A tryptophan lies toward one end of the binding site, on a helical surface where leucines, alanines and a phenylalanine are bordered by charged side chains. The target is a disease resistance N-terminal domain-containing protein from Panicoideae, possibly just one domain of it.

Target sequence: MAESLLLPVVRGVLGKAADALVQKVTAMWGLDDRRRELELKLLYVQPLLADAEAKAEADTEAGRAVRAWMRKLRSAAYQADDVLDDFQYEALHREAQSLRPATSKVRTVKIIKGA

Starting design, a 77-residue minibinder: MSEKEEKKEEKKKKSKGKKKLKKALIKFLEAVLKILELIWQLVEFLAKNNGGDKRIKKYLKEIKELRKDFKEIKKAV

Folding the sequences together gives this model.
Amino acid sequence: MAESLLLPVVRGVLGKAADALVQKVTAMWGLDDRRRELELKLLYVQPLLADAEAKAEADTEAGRAVRAWMRKLRSAAYQADDVLDDFQYEALHREAQSLRPATSKVRTVKIIKGA
Amino acid sequence: MSEKEEKKEEKKKKSKGKKKLKKALIKFLEAVLKILELIWQLVEFLAKNNGGDKRIKKYLKEIKELRKDFKEIKKAV
């Protein structure tokens, strides 16, 4: 029940991780082919989590253990999502700072023309 | 303020921004590695309780490679 919501959150974080790695790390370390490999590897995580969700429904010791692991994973996924938001904010903030010196000169000219 | 002082301040601000971005990236990589570690432990538990499932062995291999990839990227940052 609550575990059925885990897969979208984890998939979202891992997908954002792949996108962030491609956009920032590829530019720094030339990892284009690793982006494709990471995306393919992340596809295997989805059926794994679906299998775990199915097993977590069992009223057995194994099912209870899987549910405990999934609660930990859910908490870690939310924490990672928060940290990713900080990373993306810093990346956007740095882009805005890089544009402000140049765009302040361009914006001045554009404001005059636009008015 | 002179033009040289503005350029010096701009360079210092740009360098500080790169440090913040690296720290945020490292923290994010650590958070992703924690997620992958938890997924690894879950799959190991499932492997012990579902012996012979070839999908689980494939999952273990792929997760192990993902953990290695993110660790290498973290070291490179």

All structures and effects described here come from computation, not experiment. The binder's first helix runs from the target's Phe87 to its Trp69, while the second passes the target's Leu48, Lys41 and Arg34.

## Trial 1: Position 38

The L38T variant is expected to bind about as tightly as the starting design. In the first helix, threonine touches the target's Lys72 and Leu73 just as leucine does, suggesting that this contact does not need a large side chain. Leucine stays.

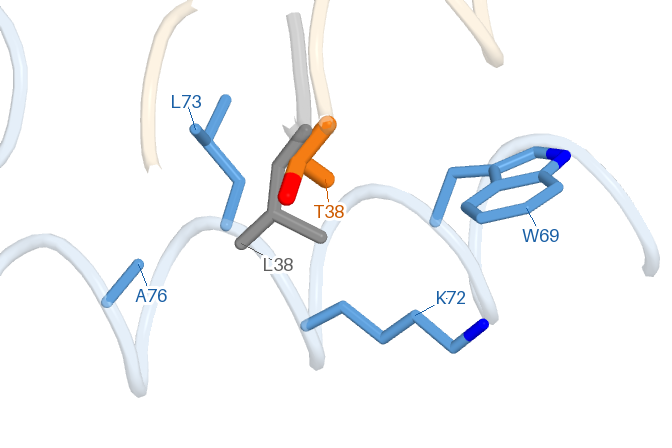
L38T beside the target's Lys72 and Leu73, with the old side chain gray, the new one orange and target residues blue. In every panel, a dashed line is a polar contact in that particular model; the text goes by what most predictions agree on, which may be fewer bonds.

## Trial 2: Positions 31 and 35

A31P+I35T is predicted to hurt binding, and the variant has no reliable placement. Originally, binder Ala31 rests on the target's Ala80, and Ile35 on its Leu73, Ala76 and Ala77. Proline may disrupt the helix, and threonine offers less nonpolar surface; either could be responsible. Neither is kept.

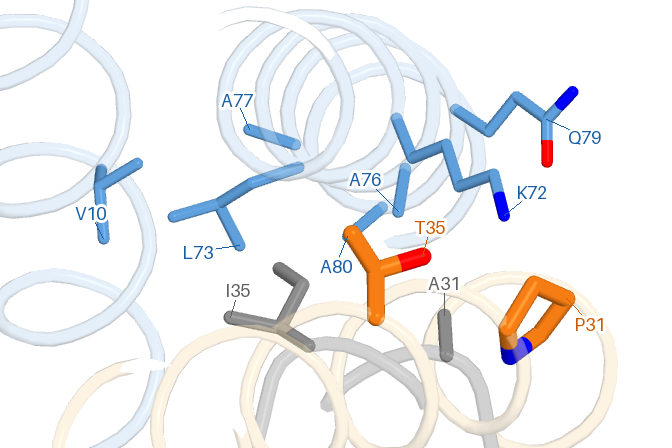
A31P+I35T laid onto the earlier pose, near the target's Leu73, Ala76, Ala77 and Ala80.

## Trial 3: Position 43

Given V43A, the binder is predicted to bind better. Alanine preserves valine's contact with the target's Leu48, and binder Asn50 gains a hydrogen bond to target Lys55, although two second-helix contacts lapse. Removing a beta-branched side chain may favor the helix. This variant becomes the working design.

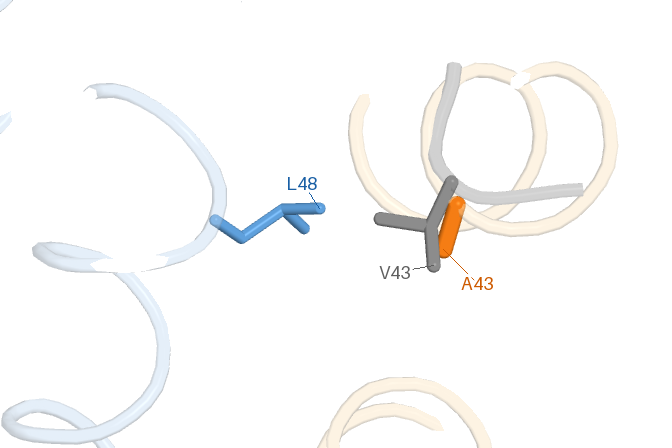
V43A beside the target's Leu48.

## Trial 4: Positions 46, 65 and 66

The L46Y+E65Y+L66I variant is expected to bind more weakly than the working design. Binder Tyr46 extends leucine's contact with target Lys55 to Leu48, Ala52 and Val66, but the hydrogen bond from binder Asn50 disappears. Position 65 still only grazes target Lys41, and position 66 keeps its partners. The cause cannot be isolated, and the set is dropped.

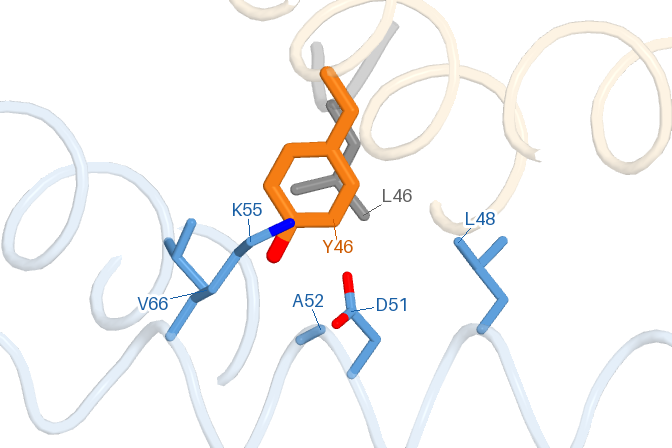
L46Y among the target's Leu48, Ala52, Lys55 and Val66.

## Trial 5: Position 70

F70E is predicted to impair binding. Phe70, in the binder's second helix, covers the target's Leu21 and Leu38, whereas glutamate finds no lasting partner. A carboxylate probably suits this nonpolar patch poorly, and new contacts along the first helix do not compensate. Phenylalanine stays.

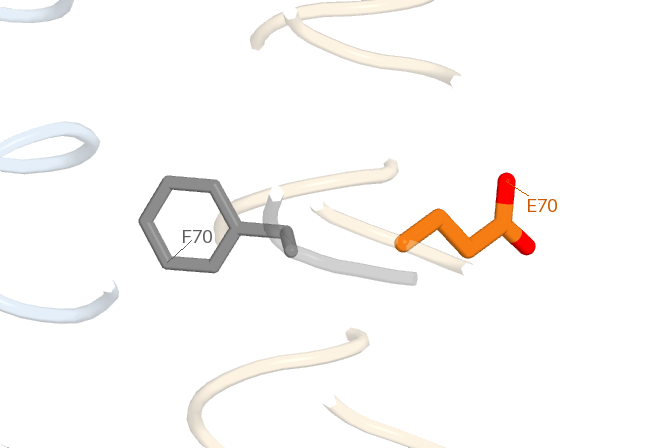
F70E, with the old binder laid onto the new pose and no target residue close enough to draw.

## Trial 6: Position 62

With E62D, the binder is predicted to bind no differently. Both acidic side chains lie against the target's Tyr44, so glutamate's extra methylene appears unimportant. The working design is unchanged.

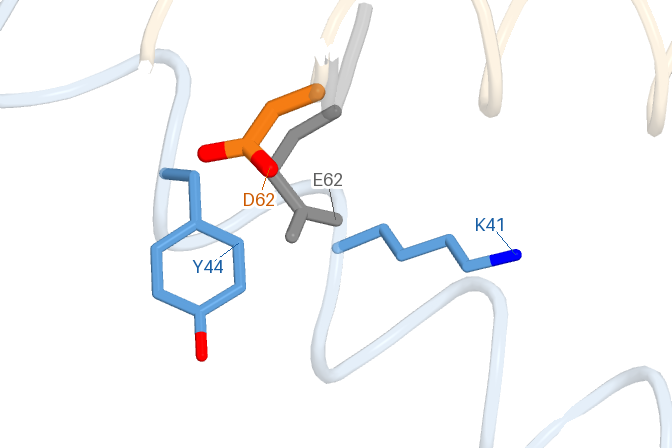
E62D near the target's Lys41 and Tyr44.

## Trial 7: Position 59

The Y59F variant is expected to bind more weakly, and its position on the target becomes uncertain. Binder Tyr59 lays its ring against the target's Pro47 and Leu48 and hydrogen-bonds to Asp51. Since phenylalanine lacks only the hydroxyl, that bond probably helps anchor the second helix. Tyrosine is retained.

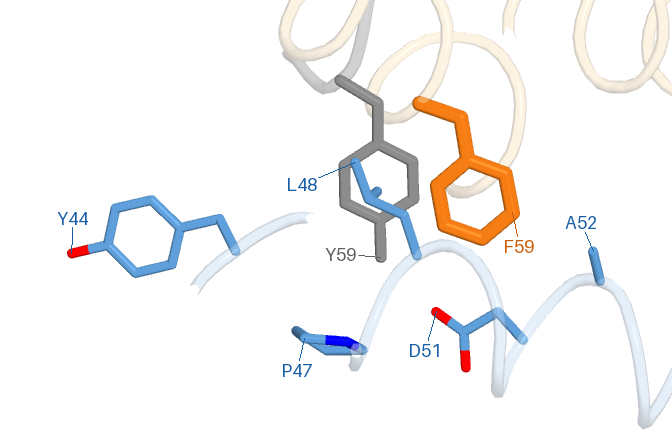
Y59F near the target's Pro47, Leu48 and Asp51.

## Trial 8: Position 43 again

A43K leaves predicted binding about the same. Lysine keeps the contact with target Leu48 and adds a hydrogen bond to its backbone. The binder shifts, however, gaining contacts around target Trp29 while losing some at Ala52, Ala62 and Val66. These changes may cancel, and alanine stays.

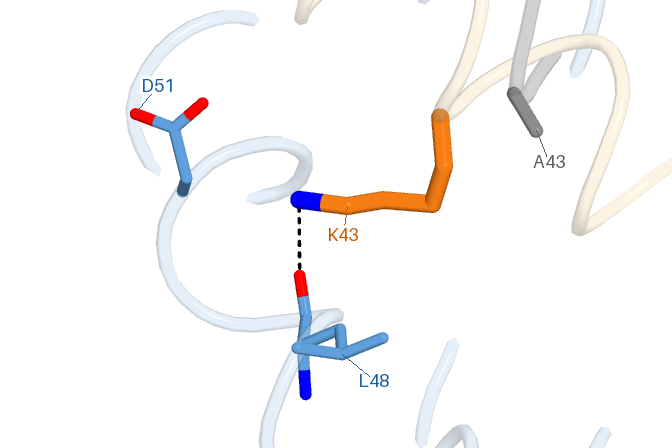
A43K beside the target's Leu48 and Asp51.

## Trial 9: Position 28

If the binder is given F28G, it is predicted to bind better. Phenylalanine presses on the target's Ala17 and Leu84, while glycine merely skirts Leu21, Val83 and Leu84. The contacts do not explain the gain, though the ring may crowd this stretch of the first helix against the target. F28G is carried forward.

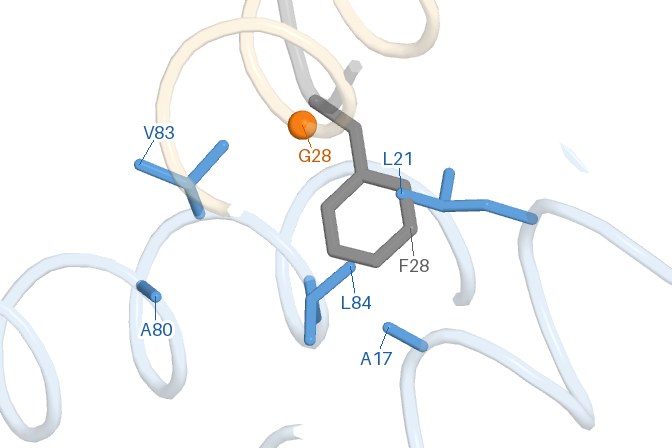
F28G near the target's Ala17, Leu21, Val83 and Leu84.

## Trial 10: Positions 10 and 25

The E10S+L25K variant is expected to bind just as tightly as the working design. Binder position 10 has no stable target contact in either form. Binder Lys25 meets the target's Leu21 and Phe87 as leucine does, presumably through its methylene groups. Neither substitution is adopted.

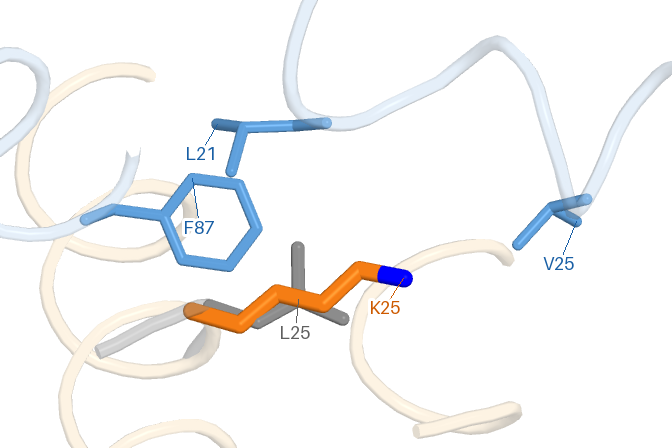
L25K near the target's Leu21, Val25 and Phe87.

## Trial 11: Positions 38, 58 and 63

L38V+K58Y+I63A is predicted to hurt binding. Binder Val38 still reaches target Lys72 and Leu73, but Tyr58 loosens lysine's contact with target Tyr44, and Ala63 loses isoleucine's faint contact with target Leu48. Binder Gln41 also gives up a hydrogen bond to target Trp69. Small losses may accumulate, and the set is discarded.

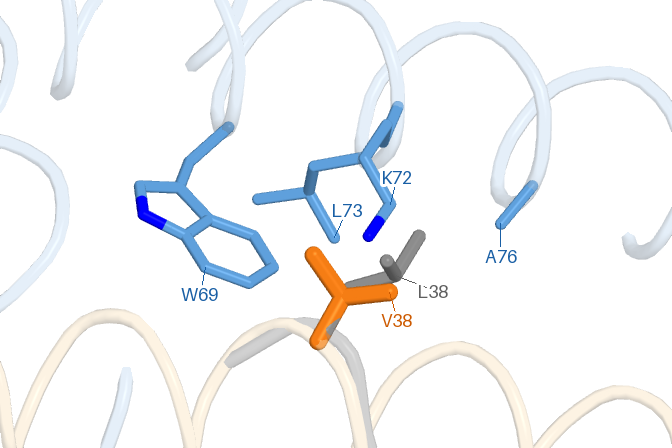
L38V beside the target's Trp69, Lys72 and Leu73.

## Trial 12: Position 32

Given V32M, the binder is predicted to bind much as before. Methionine settles against the target's Ala17 and Leu21, which valine only brushes, but binder Leu38 loses target Lys72. Closer local packing brings no evident net gain, so valine stays.

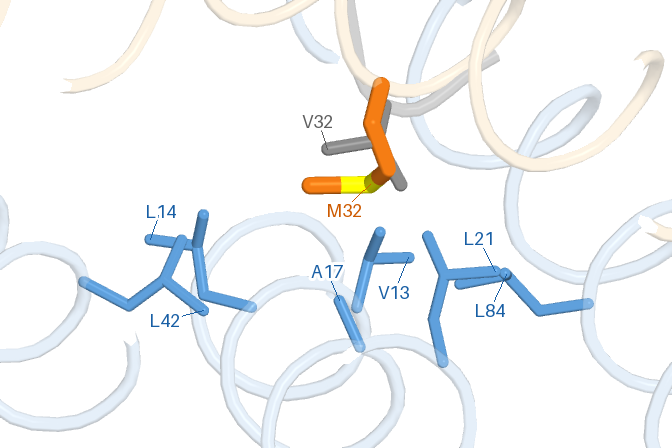
V32M among the target's Leu14, Ala17 and Leu21.

## Trial 13: Position 18

The K18E variant is expected to match the working design in affinity. Binder Lys18 lies against the target's Arg94, and glutamate turns this like-charge contact into a salt bridge. Water competes for such pairs at an interface's edge, which may limit the benefit. The substitution is not kept.

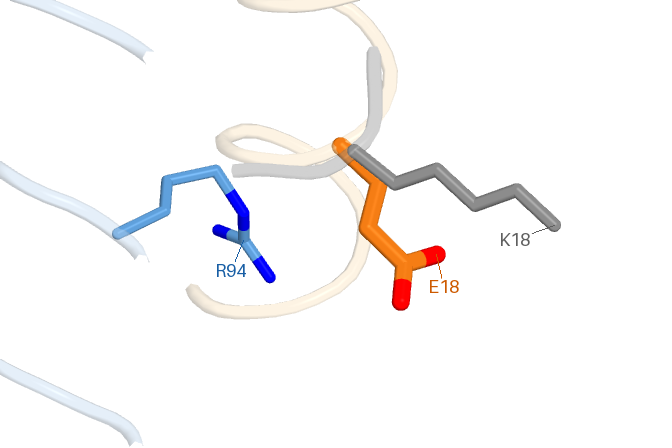
K18E beside the target's Arg94.

## Trial 14: Positions 25 and 39

L25A+I39M is predicted to help binding. Binder Met39 keeps isoleucine's contacts with target Val45 and Leu73 and adds Leu14, Leu48 and Leu49; its flexible chain seems well suited to this leucine cluster. Binder Ala25 retains target Phe87 and exchanges Leu21 for Trp29. Their separate contributions are unknown, and both enter the working design.

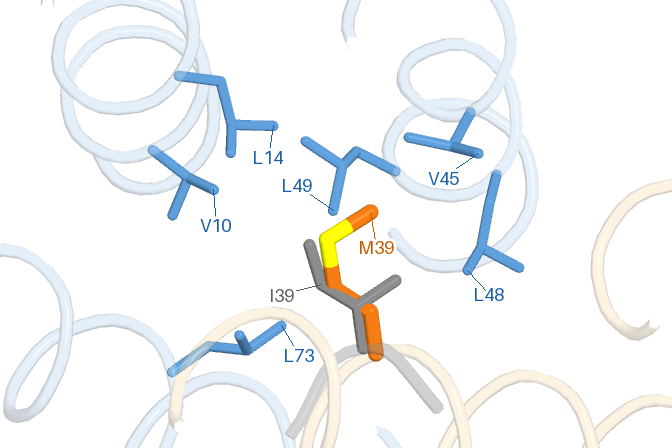
I39M among the target's Leu14, Val45, Leu48, Leu49 and Leu73.

## Trial 15: Positions 21, 29 and 42

With L21K+L29M+L42M, the binder is predicted to bind far worse, and no dependable pose emerges. In the working design, binder Leu21 covers target Met28, Phe87, Glu90 and Ala91; binder Leu29 meets target Leu21; and binder Leu42 meets target Ala52, Val66 and Trp69. Introducing charge at position 21 is a plausible cause, but the methionines may contribute. All three leucines stay.

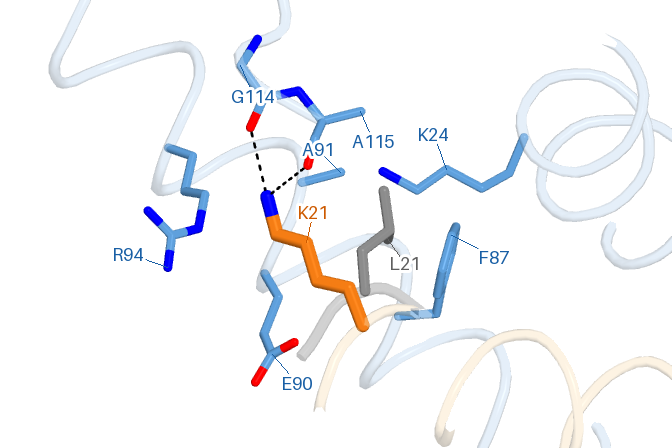
L21K near the target's Phe87, Glu90, Ala91 and Arg94.

## Trial 16: Positions 13, 21 and 38

The K13W+L21V+L38M variant is expected to bind more tightly than the working design. Binder Trp13 reaches target Gln97, where lysine has no steady partner. Binder Val21 keeps target Met28 and Glu90, trading Phe87 and Ala91 for Arg94, and binder Met38 adds target Ala76 to Lys72 and Leu73. The added nonpolar surface may help, though no single substitution can be credited. All are carried forward.

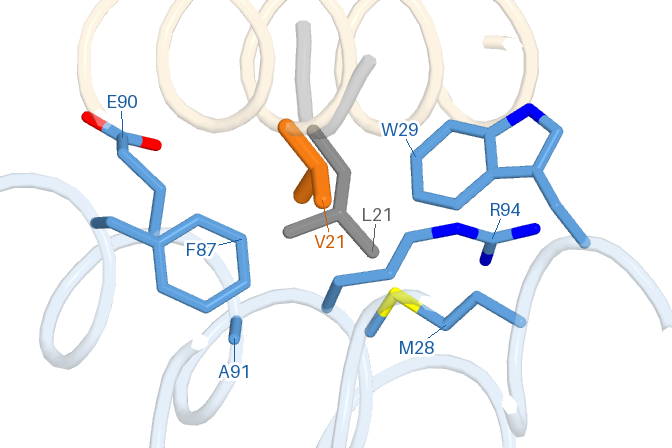
L21V near the target's Met28, Phe87, Glu90 and Arg94.

## Trial 17: Positions 10, 28 and 77

E10L+G28A+V77T is predicted to weaken binding greatly. Binder position 10 remains out of contact. Binder Ala28 presses on target Leu21, Val83, Leu84 and Phe87, more closely than glycine, while the binder's terminal Thr77 largely loses valine's hold on target Trp29, which binder Ala25 also leaves. Crowding at position 28 would agree with trial 9, but the loosened tryptophan contacts could matter too. The set is dropped.

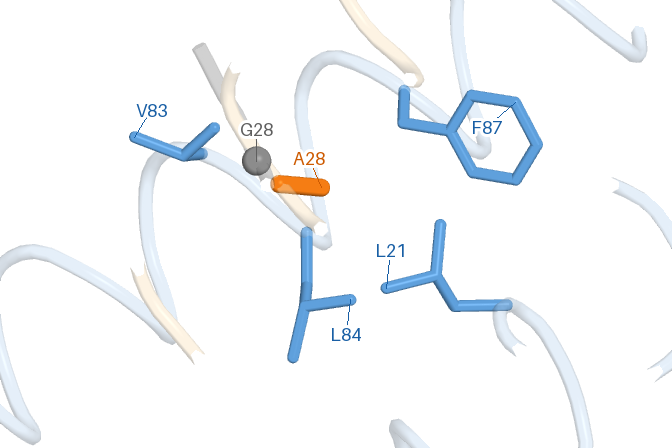
G28A among the target's Leu21, Val83, Leu84 and Phe87.

## Trial 18: Positions 6, 20 and 38

Given E6N+K20R+M38I, the binder is predicted to bind no differently. Binder position 6 stays clear of the target, Arg20 meets target Glu90 more fully than lysine, and Ile38 loses target Ala76 while keeping Lys72 and Leu73. The gains and losses appear to balance, and the working design stands.

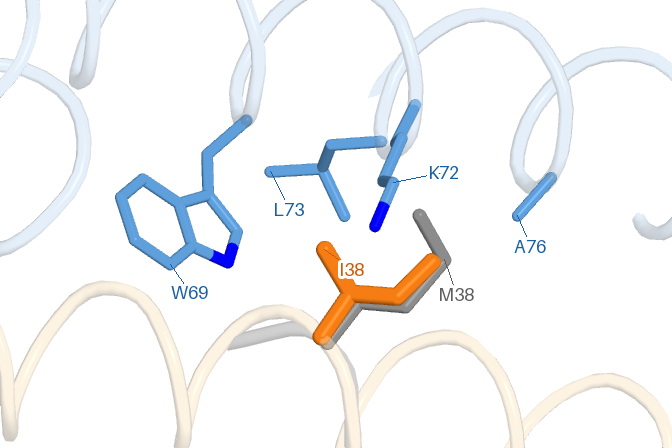
M38I beside the target's Lys72, Leu73 and Ala76.

## What the target favors

The best design comes from trial 16 and carries K13W+L21V+L25A+F28G+L38M+I39M+V43A. Its modelled interface is confident, and it is predicted to bind far better than the starting design.

Final design: MSEKEEKKEEKKWKSKGKKKVKKAAIKGLEAVLKILEMMWQLAEFLAKNNGGDKRIKKYLKEIKELRKDFKEIKKAV

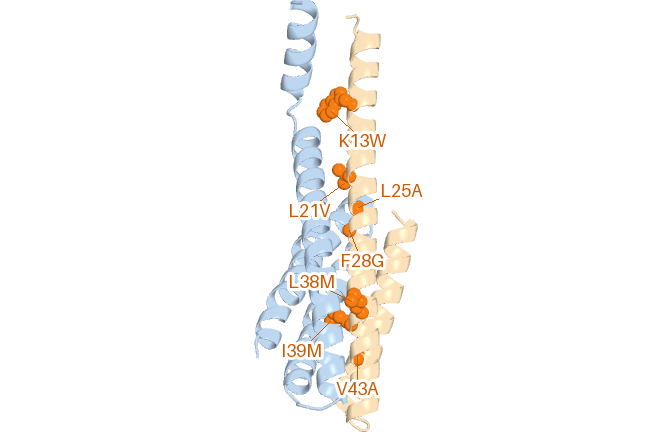
The final complex, with the target pale blue, the binder pale orange and side chains that differ from the start as orange spheres.

The predictions favor a largely nonpolar first helix, with side chains sized to the available room. Binder Ile35, Met39, Leu42 and Phe45 cover the target from Ala80 through Leu73 and Leu48 to Val66. Binder position 28 does best with glycine, and alanine serves at 25 and 43. Position 38 accepts several shapes, while the binder's Val21 and Trp13 extend coverage to target Arg94 and Gln97.

On the binder's second helix, the clearest preferences are tyrosine at 59, bonded to target Asp51, and a nonpolar side chain such as phenylalanine at 70. Salt bridges join binder Arg55 to target Asp51, Glu65 and Asp69 to target Lys41, and Glu72 to target Arg34, though none is tested alone.

The predictions argue against removing the hydroxyl at binder position 59 or placing an acid at 70. Less certainly, since they appear only in combinations, they discourage proline at 31, threonine at 35 or 77, lysine at 21 and even alanine at 28. An extra salt bridge or closer packing does not by itself ensure tighter predicted binding.